User: An aspartate on a helix of dynein light chain, from a protostome, faces the side of a nanobody. How does the rest of the interface sit around it?

The target sequence is MNNSVIKNADMSHQMQKHALAVGIDSVRKYELEKDIADQLKKEFDTRYGPTWHCIVGRNFGSSVTHEPDSFIYFYVEKYAVLLYKSG

The starting nanobody is EVQLLESGGGEVQPGGSLRLSCAASGSTFGESYMSWYRQAPGKQREWVSTISDEGYATYAESVKGRFTISRDNAKNTLYLQMSSLRAEDTAVYYCARLDFWSDDEVTYKEYWGQGTLVTVKP

In silico complex, binder last:
Amino acid sequence: MNNSVIKNADMSHQMQKHALAVGIDSVRKYELEKDIADQLKKEFDTRYGPTWHCIVGRNFGSSVTHEPDSFIYFYVEKYAVLLYKSG
Amino acid sequence: EVQLLESGGGEVQPGGSLRLSCAASGSTFGESYMSWYRQAPGKQREWVSTISDEGYATYAESVKGRFTISRDNAKNTLYLQMSSLRAEDTAVYYCARLDFWSDDEVTYKEYWGQGTLVTVKP
């Protein structure tokens, strides 16, 4: 249950807390990775302004360009979560 | 050392209202994320609502518009105002607290209460 681990972040500690909290809630609410990602993206767009992108999966590589202070890559249970702002 | 105690559960008619409370012990309540979850008989525990340390609230779709989460940091108390109750809202309701620490990295710990039963009579 408490297996969330931040692997990489360029993000304030307050925003990291929020990402983890919403991630935990979303994994508990939704079964599909797409729905988990959609919830995280929508929450961050609403609270911090557009435009956020989110990818949820088990094992993936990524390379993205992001705005300063707007990037987090973390795990919640079995899921890897990439969340960042670009555009 | 963090303890959470829910209260306010009971029996209510459909369309009725209840207010749940969760009394929290320990310091730094105002820095926590607080949540309500519920578990109906024979079902998995489901998320209901979360309120951030800054007061930003989110809700499961099934309860939006009917439930309101709030907190009183002076009293170390979390609330859930439930209205327009339906039979499917019958469940044991659990308070959950998520504490964070921010040194070189963010870490967290989660605490749970024992639950309070809400029964919406047919």
């Amino acid at each position: 249950m408490n297996n969330s681990v931040i692997k990489n972040a360029d993000m304030s500690h307050q925003m990291q807390k929020h990402a983890l909290a919403v991630g935990i809630d979303s994994v508990r609410k939704y079964e599909l990775e797409k729905d988990i990602a959609d919830q995280l993206k929508k929450e961050f767009d609403t609270r911090y302004g557009p435009t956020w992108h989110c990818i949820v999966g088990r094992n993936f590589g990524s390379s993205v360009t992001h705005e300063p202070d707007s990037f987090i890559y973390f795990y919640v249970e079995k899921y890897a979560v990439l969340l960042y702002k670009s555009g | 050392e963090v303890q959470l105690l829910e209260s306010g559960g009971g029996e209510v008619q459909p369309g009725g209202s209840l207010r749940l409370s969760c009394a929290a012990s320990g310091s730094t309540f105002g820095e926590s994320y607080m949540s309500w979850y519920r578990q109906a008989p024979g079902k998995q525990r489901e998320w209901v609502s979360t309120i951030s340390d800054e007061g930003y609230a989110t809700y499961a779709e099934s309860v939006k518009g009917r439930f309101t989460i709030s907190r009183d940091n002076a009293k170390n108390t979390l609330y859930l105002q439930m209205s327009s109750l339906r039979a499917e809202d019958t469940a044991v309701y659990y308070c959950a607290r998520l504490d964070f620490w921010s040194d070189d990295e963010v870490t967290y710990k989660e605490y749970w209460g024992q639950g309070t039963l809400v029964t919406v009579k047919p």

Model: Every structure and binding outcome here is a computed prediction, and none comes from an experiment. Numbering runs sequentially along each chain, not by an antibody scheme.

That aspartate is target D25, which forms hydrogen bonds with binder Y37, W47 and T50. The binder's CDR1 lies against target H18 and A21, while CDR2 reaches charged target residues K17, E43 and R47. CDR3 covers nonpolar target residues I6, L20 and I24 and extends to the target's N-terminus.

User: Taking the starting nanobody as the current lead, what does Y to E at position 33 do?

Model: The candidate is a poorer predicted binder, so Y33 stays. In CDR1, this tyrosine rests against target H18 and A21 and hydrogen bonds to H18. With glutamate, the nanobody cannot be placed reliably. A plausible reason is that a smaller, charged side chain cannot replace a ring lying against the helix.

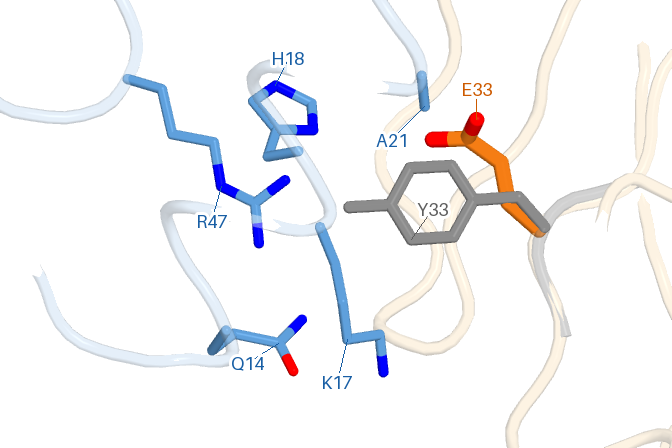
Y to E at position 33 is laid onto the earlier pose, with the old side chain gray, the new one orange, and target Q14, K17, H18, A21 and R47 blue. In every panel, a dashed line is a polar contact in that particular model; the text counts only contacts that most of the models share.

User: What about L to V at position 98?

Model: Predicted binding is essentially unchanged, and the current lead keeps leucine. This CDR3 residue touches target A21 and I24, whereas the shorter valine only grazes I24. Binder F100 picks up A21 and binder E105 meets target V5, perhaps offsetting losses that include the hydrogen bond from binder Y37 to target R28.

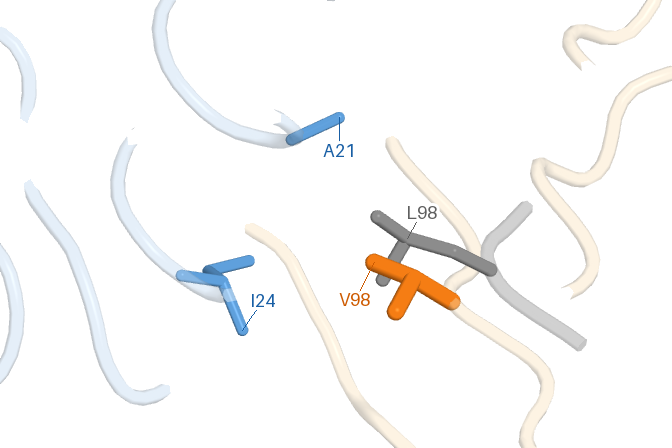
L to V at position 98 is shown with target A21 and I24.

User: And E to D at position 31?

Model: It scores level with the current lead and is not kept. The CDR1 glutamate only brushes target K17. Aspartate preserves the charge and gains a backbone hydrogen bond with K17, while CDR3 loses some packing against target H13 and Q16.

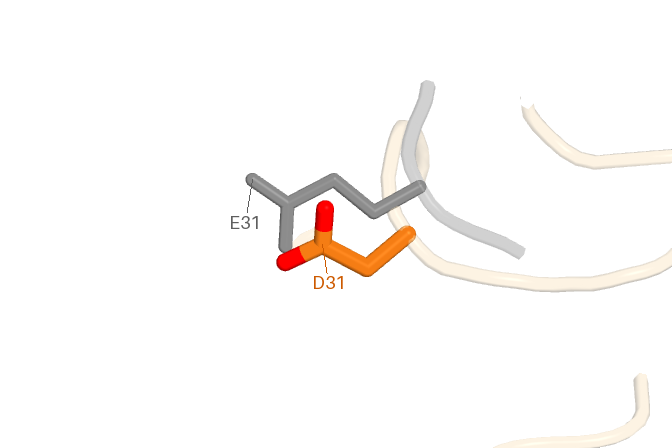
E to D at position 31 is shown with no target residue near enough to draw.

User: How does Y to R at position 56 fare?

Model: The prediction is about even, so tyrosine remains. From CDR2, it lies against target H18, E43 and R47 and hydrogen bonds to E43. Arginine retains only the R47 contact and brings two positive charges together. New contacts from binder E31 and Y33 to target K17 may compensate.

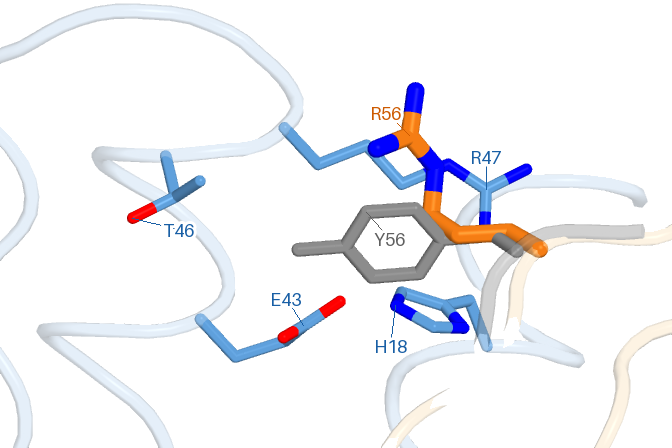
Y to R at position 56 is shown with target H18, E43, T46 and R47.

User: What happens with D to Q at position 103?

Model: Expected affinity stays about the same, and the change is dropped. This CDR3 aspartate hardly reaches target H13, and glutamine makes no lasting contact, although binder Y33 gains packing against target K17. The charge here seems to matter little.

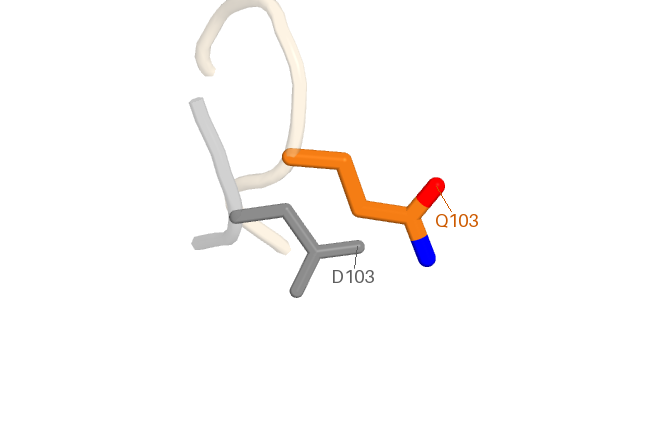
D to Q at position 103 is shown with no target residue in drawing range.

User: And Y to L at position 59?

Model: This candidate comes out neither ahead nor behind in the prediction, leaving the current lead in place. The CDR2 tyrosine only skims target K29 and leucine has no steady partner, so there is apparently little to lose.

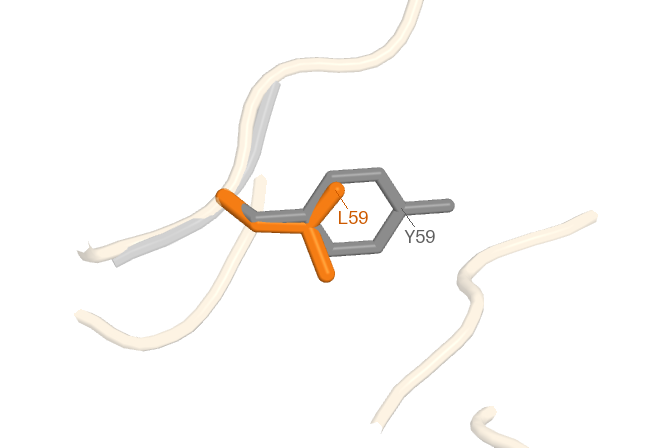
Y to L at position 59 appears without any nearby target residue.

User: What about W to S at position 101 together with S to T at position 102?

Model: Predicted binding is improved, and this candidate becomes the current lead. Both positions are in CDR3. Neither residue at 101 holds a contact with the target. Binder S102 touches target H13, while T102 keeps that contact, adds a backbone hydrogen bond with H13 and reaches target K17. Threonine's extra methyl group may give a closer fit, but the gain belongs to the pair, since neither change appears alone.

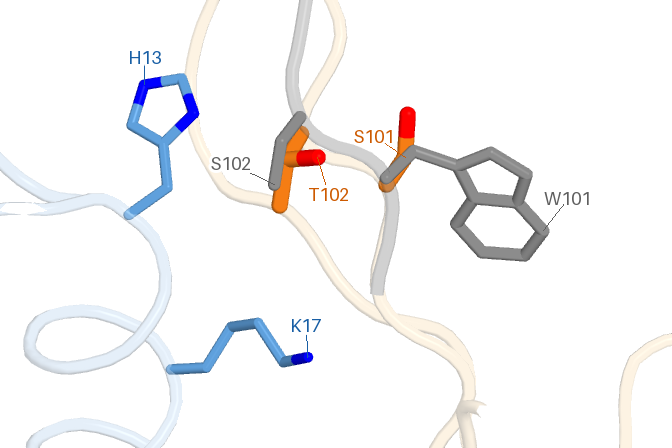
W to S at position 101 and S to T at position 102 are shown with target H13 and K17.

User: How about Y to Q at position 33 with V to S at position 106?

Model: The pair scores far below the current lead and is discarded. Binder Y33 covers target H18 and A21, and V106 in CDR3 nestles among target I6, H13, Q16 and L20. The candidate has no trustworthy bound arrangement. Both changes trade packing surface for polar groups, which may explain the drop, though their shares cannot be separated.

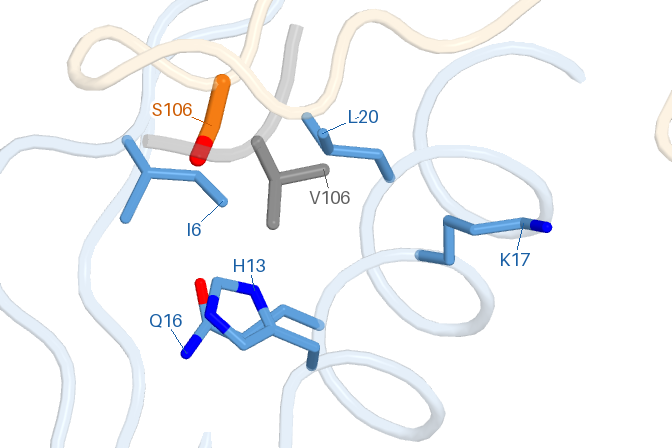
V to S at position 106 is shown with target I6, H13, Q16, K17 and L20.

User: What does D to N at position 99 do?

Model: It is expected to enhance affinity greatly, and it joins S101 and T102 in the current lead. The change removes a negative charge from CDR3, yet neither residue steadily touches the target. Elsewhere, binder E46 gains a salt bridge with target K29, and the backbone of binder W47 hydrogen bonds to that of target R28. Less favorably, binder R38 nears the similarly charged K29, and binder V106 loses target L20. The effect may run through loop shape or overall charge, but no direct contact explains it.

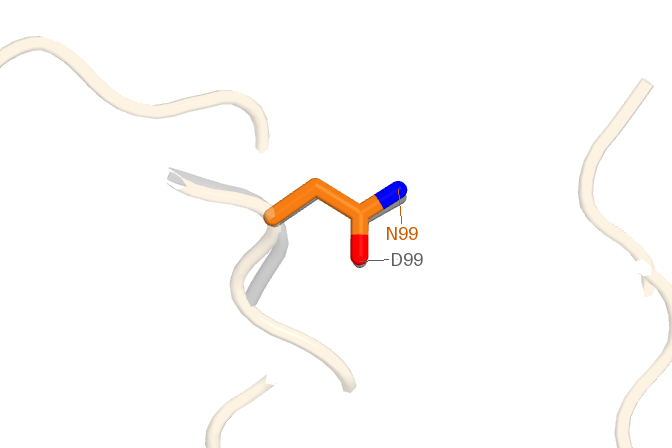
D to N at position 99 is shown with no target residue close enough to draw.

User: And Y to Q at position 56 with V to T at position 106?

Model: Predicted binding is sharply reduced, so neither is kept. Binder Q56 hydrogen bonds to target R47 but gives up tyrosine's packing on H18 and R47 and its bond to E43. Binder T106 holds target I6 and adds a backbone bond there, but loses H13, Q16 and K17. The bond from binder Y37 to target D25 and the salt bridge to target K29 also disappear. The new hydrogen bonds apparently do not repay these combined losses.

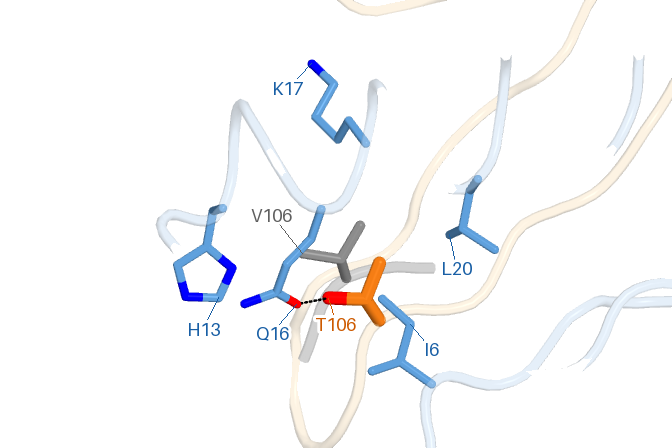
V to T at position 106 is shown with target I6, H13, Q16, K17 and L20.

User: What comes of Y to S at position 33 with T to N at position 102?

Model: This is a much poorer predicted binder, and the current lead stands. Binder Y33 normally meets target H18 and A21, and binder T102 meets target H13. The candidate's placement is too uncertain to read new contacts. Serine is probably too small to stand in for the ring, but asparagine may contribute too.

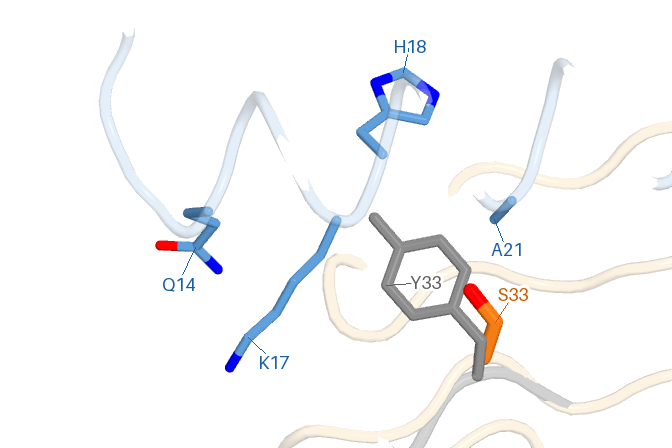
Y to S at position 33 is shown with target Q14, K17, H18 and A21.

User: What about T to H at position 50 with Y to T at position 59?

Model: These CDR2 changes come out far behind in the prediction and are set aside. Binder H50 keeps threonine's hydrogen bond to target D25 and also presses against it, while position 59 loses a faint touch on target Q39. Binder W47 loses its backbone bond with target R28, and binder Y56 leaves target H18. The bulkier histidine may displace its neighbors, though it is not isolated here.

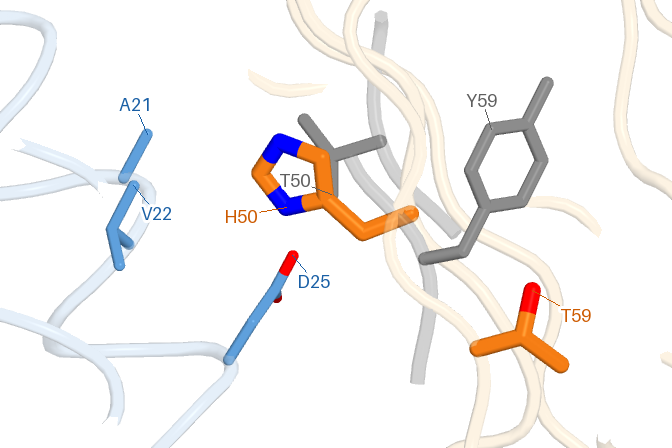
T to H at position 50 and Y to T at position 59 are shown with target A21, V22 and D25.

User: And D to T at position 53 with T to K at position 58?

Model: Together they are expected to reduce affinity greatly, and neither carries forward. In CDR2, D53 hydrogen bonds to target Q14 and forms a salt bridge with target K17, while T58 rests on target E43. No dependable pose emerges for the candidate. Threonine cannot make that salt bridge, and lysine may be too long for its spot despite the nearby acid. Either could be responsible.

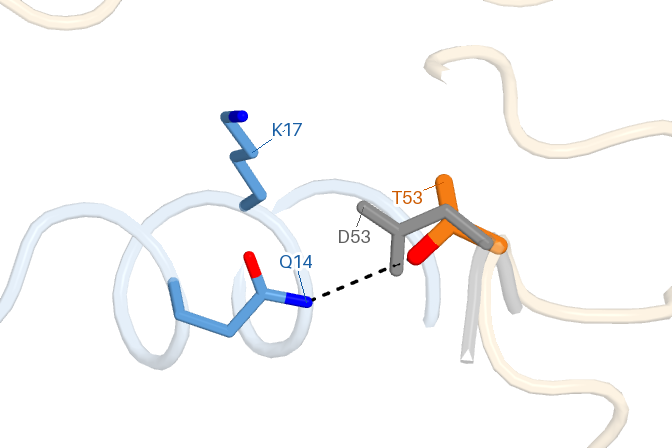
D to T at position 53 is shown with target Q14 and K17.

User: How does E to G at position 105 do?

Model: Predicted binding barely moves, so the current lead keeps glutamate. Neither residue at this CDR3 position has a stable target contact, which fits the indifference to losing the side chain.

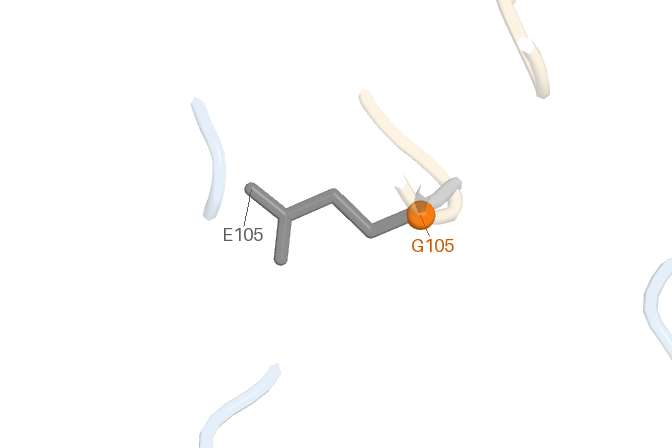
E to G at position 105 appears with no target residue in drawing range.

User: What about E to Q at position 54 with Y to S at position 108?

Model: The candidate scores far below the current lead and is not adopted. Binder E54 in CDR2 touches target Q14 and pairs with the charge of target R47. Binder Y108 in CDR3 lies on target S4 and I24 and hydrogen bonds to S4. The new complex is too uncertain to describe, and the cause could be the lost charge, the lost ring or both.

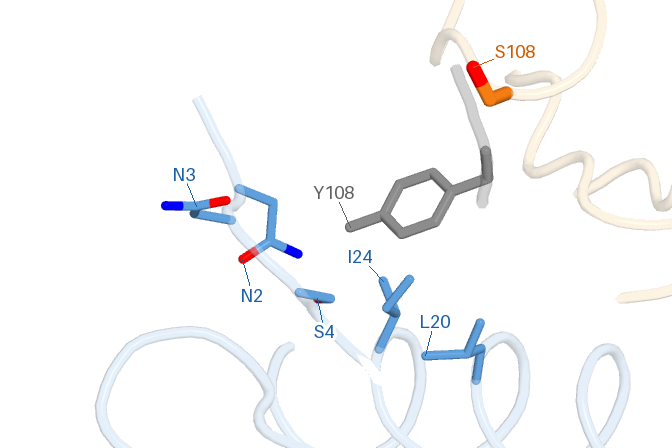
Y to S at position 108 is laid onto the earlier pose beside target N2, N3, S4, L20 and I24.

User: And A to P at position 57?

Model: This is a better predicted binder and becomes the current lead. Neither alanine nor proline makes a persistent target contact, so the contacts do not explain the gain. Proline restricts the backbone and might steady CDR2 between binder Y56 and T58, which both touch the target.

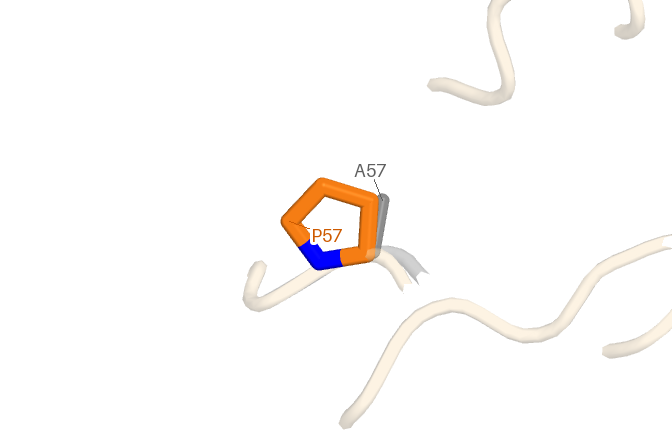
A to P at position 57 is shown with no target residue near enough to draw.

User: What does Y to R at position 33 do?

Model: Predicted binding is greatly reduced, and tyrosine stays. In the current lead, its ring lies across target K17, H18 and A21, with a hydrogen bond to H18. Arginine leaves the nanobody without a reliable placement. Since glutamate also does poorly here, the missing ring is a likelier explanation than the sign of the charge.

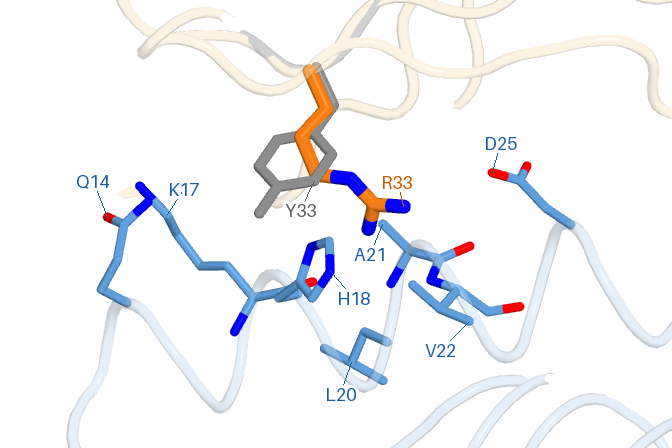
Y to R at position 33 is laid onto the earlier pose among target residues including K17, H18, A21 and D25.

User: Which design is best overall?

Model: It is the one combining A to P at position 57, D to N at position 99, W to S at position 101 and S to T at position 102. It comes out far ahead of the start in the prediction, with a confidently modelled interface.

Its sequence is EVQLLESGGGEVQPGGSLRLSCAASGSTFGESYMSWYRQAPGKQREWVSTISDEGYPTYAESVKGRFTISRDNAKNTLYLQMSSLRAEDTAVYYCARLNFSTDDEVTYKEYWGQGTLVTVKP

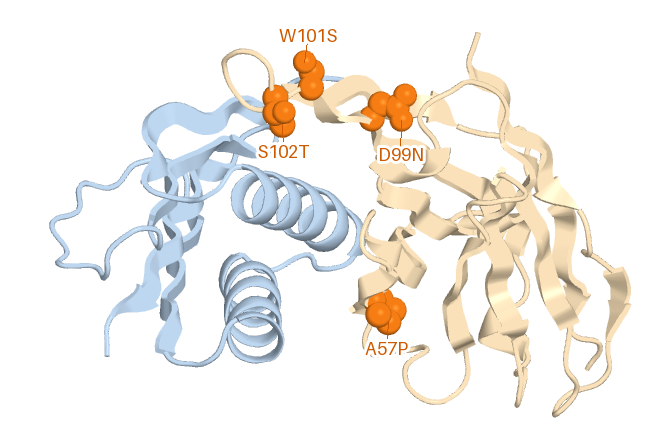
The whole final complex is shown with the target pale blue, the binder pale orange and the side chains that differ from the start as orange spheres.

User: What does this target want from a binder?

Model: The predictions most clearly favor tyrosine at binder position 33, against target H18 and A21. The favored design also offers hydrogen bonds from Y37, W47 and T50 to target D25. Its acidic D53, E54, E110 and E46 pair with target K17, R47, R28 and K29, respectively. Nonpolar or aromatic side chains at binder positions 56, 98, 100, 106 and 108 supply packing, although arginine at 56 and valine at 98 are tolerated.

The predicted gains come mostly from positions with no steady contact: asparagine at 99, proline at 57, and serine at 101 alongside threonine at 102, which does touch the target. The predictions argue against replacing Y33. With less certainty, because these changes come only in pairs, they also disfavor polar residues at 106, a small residue at 108, extra bulk at 50 and losing the acids at 53 and 54.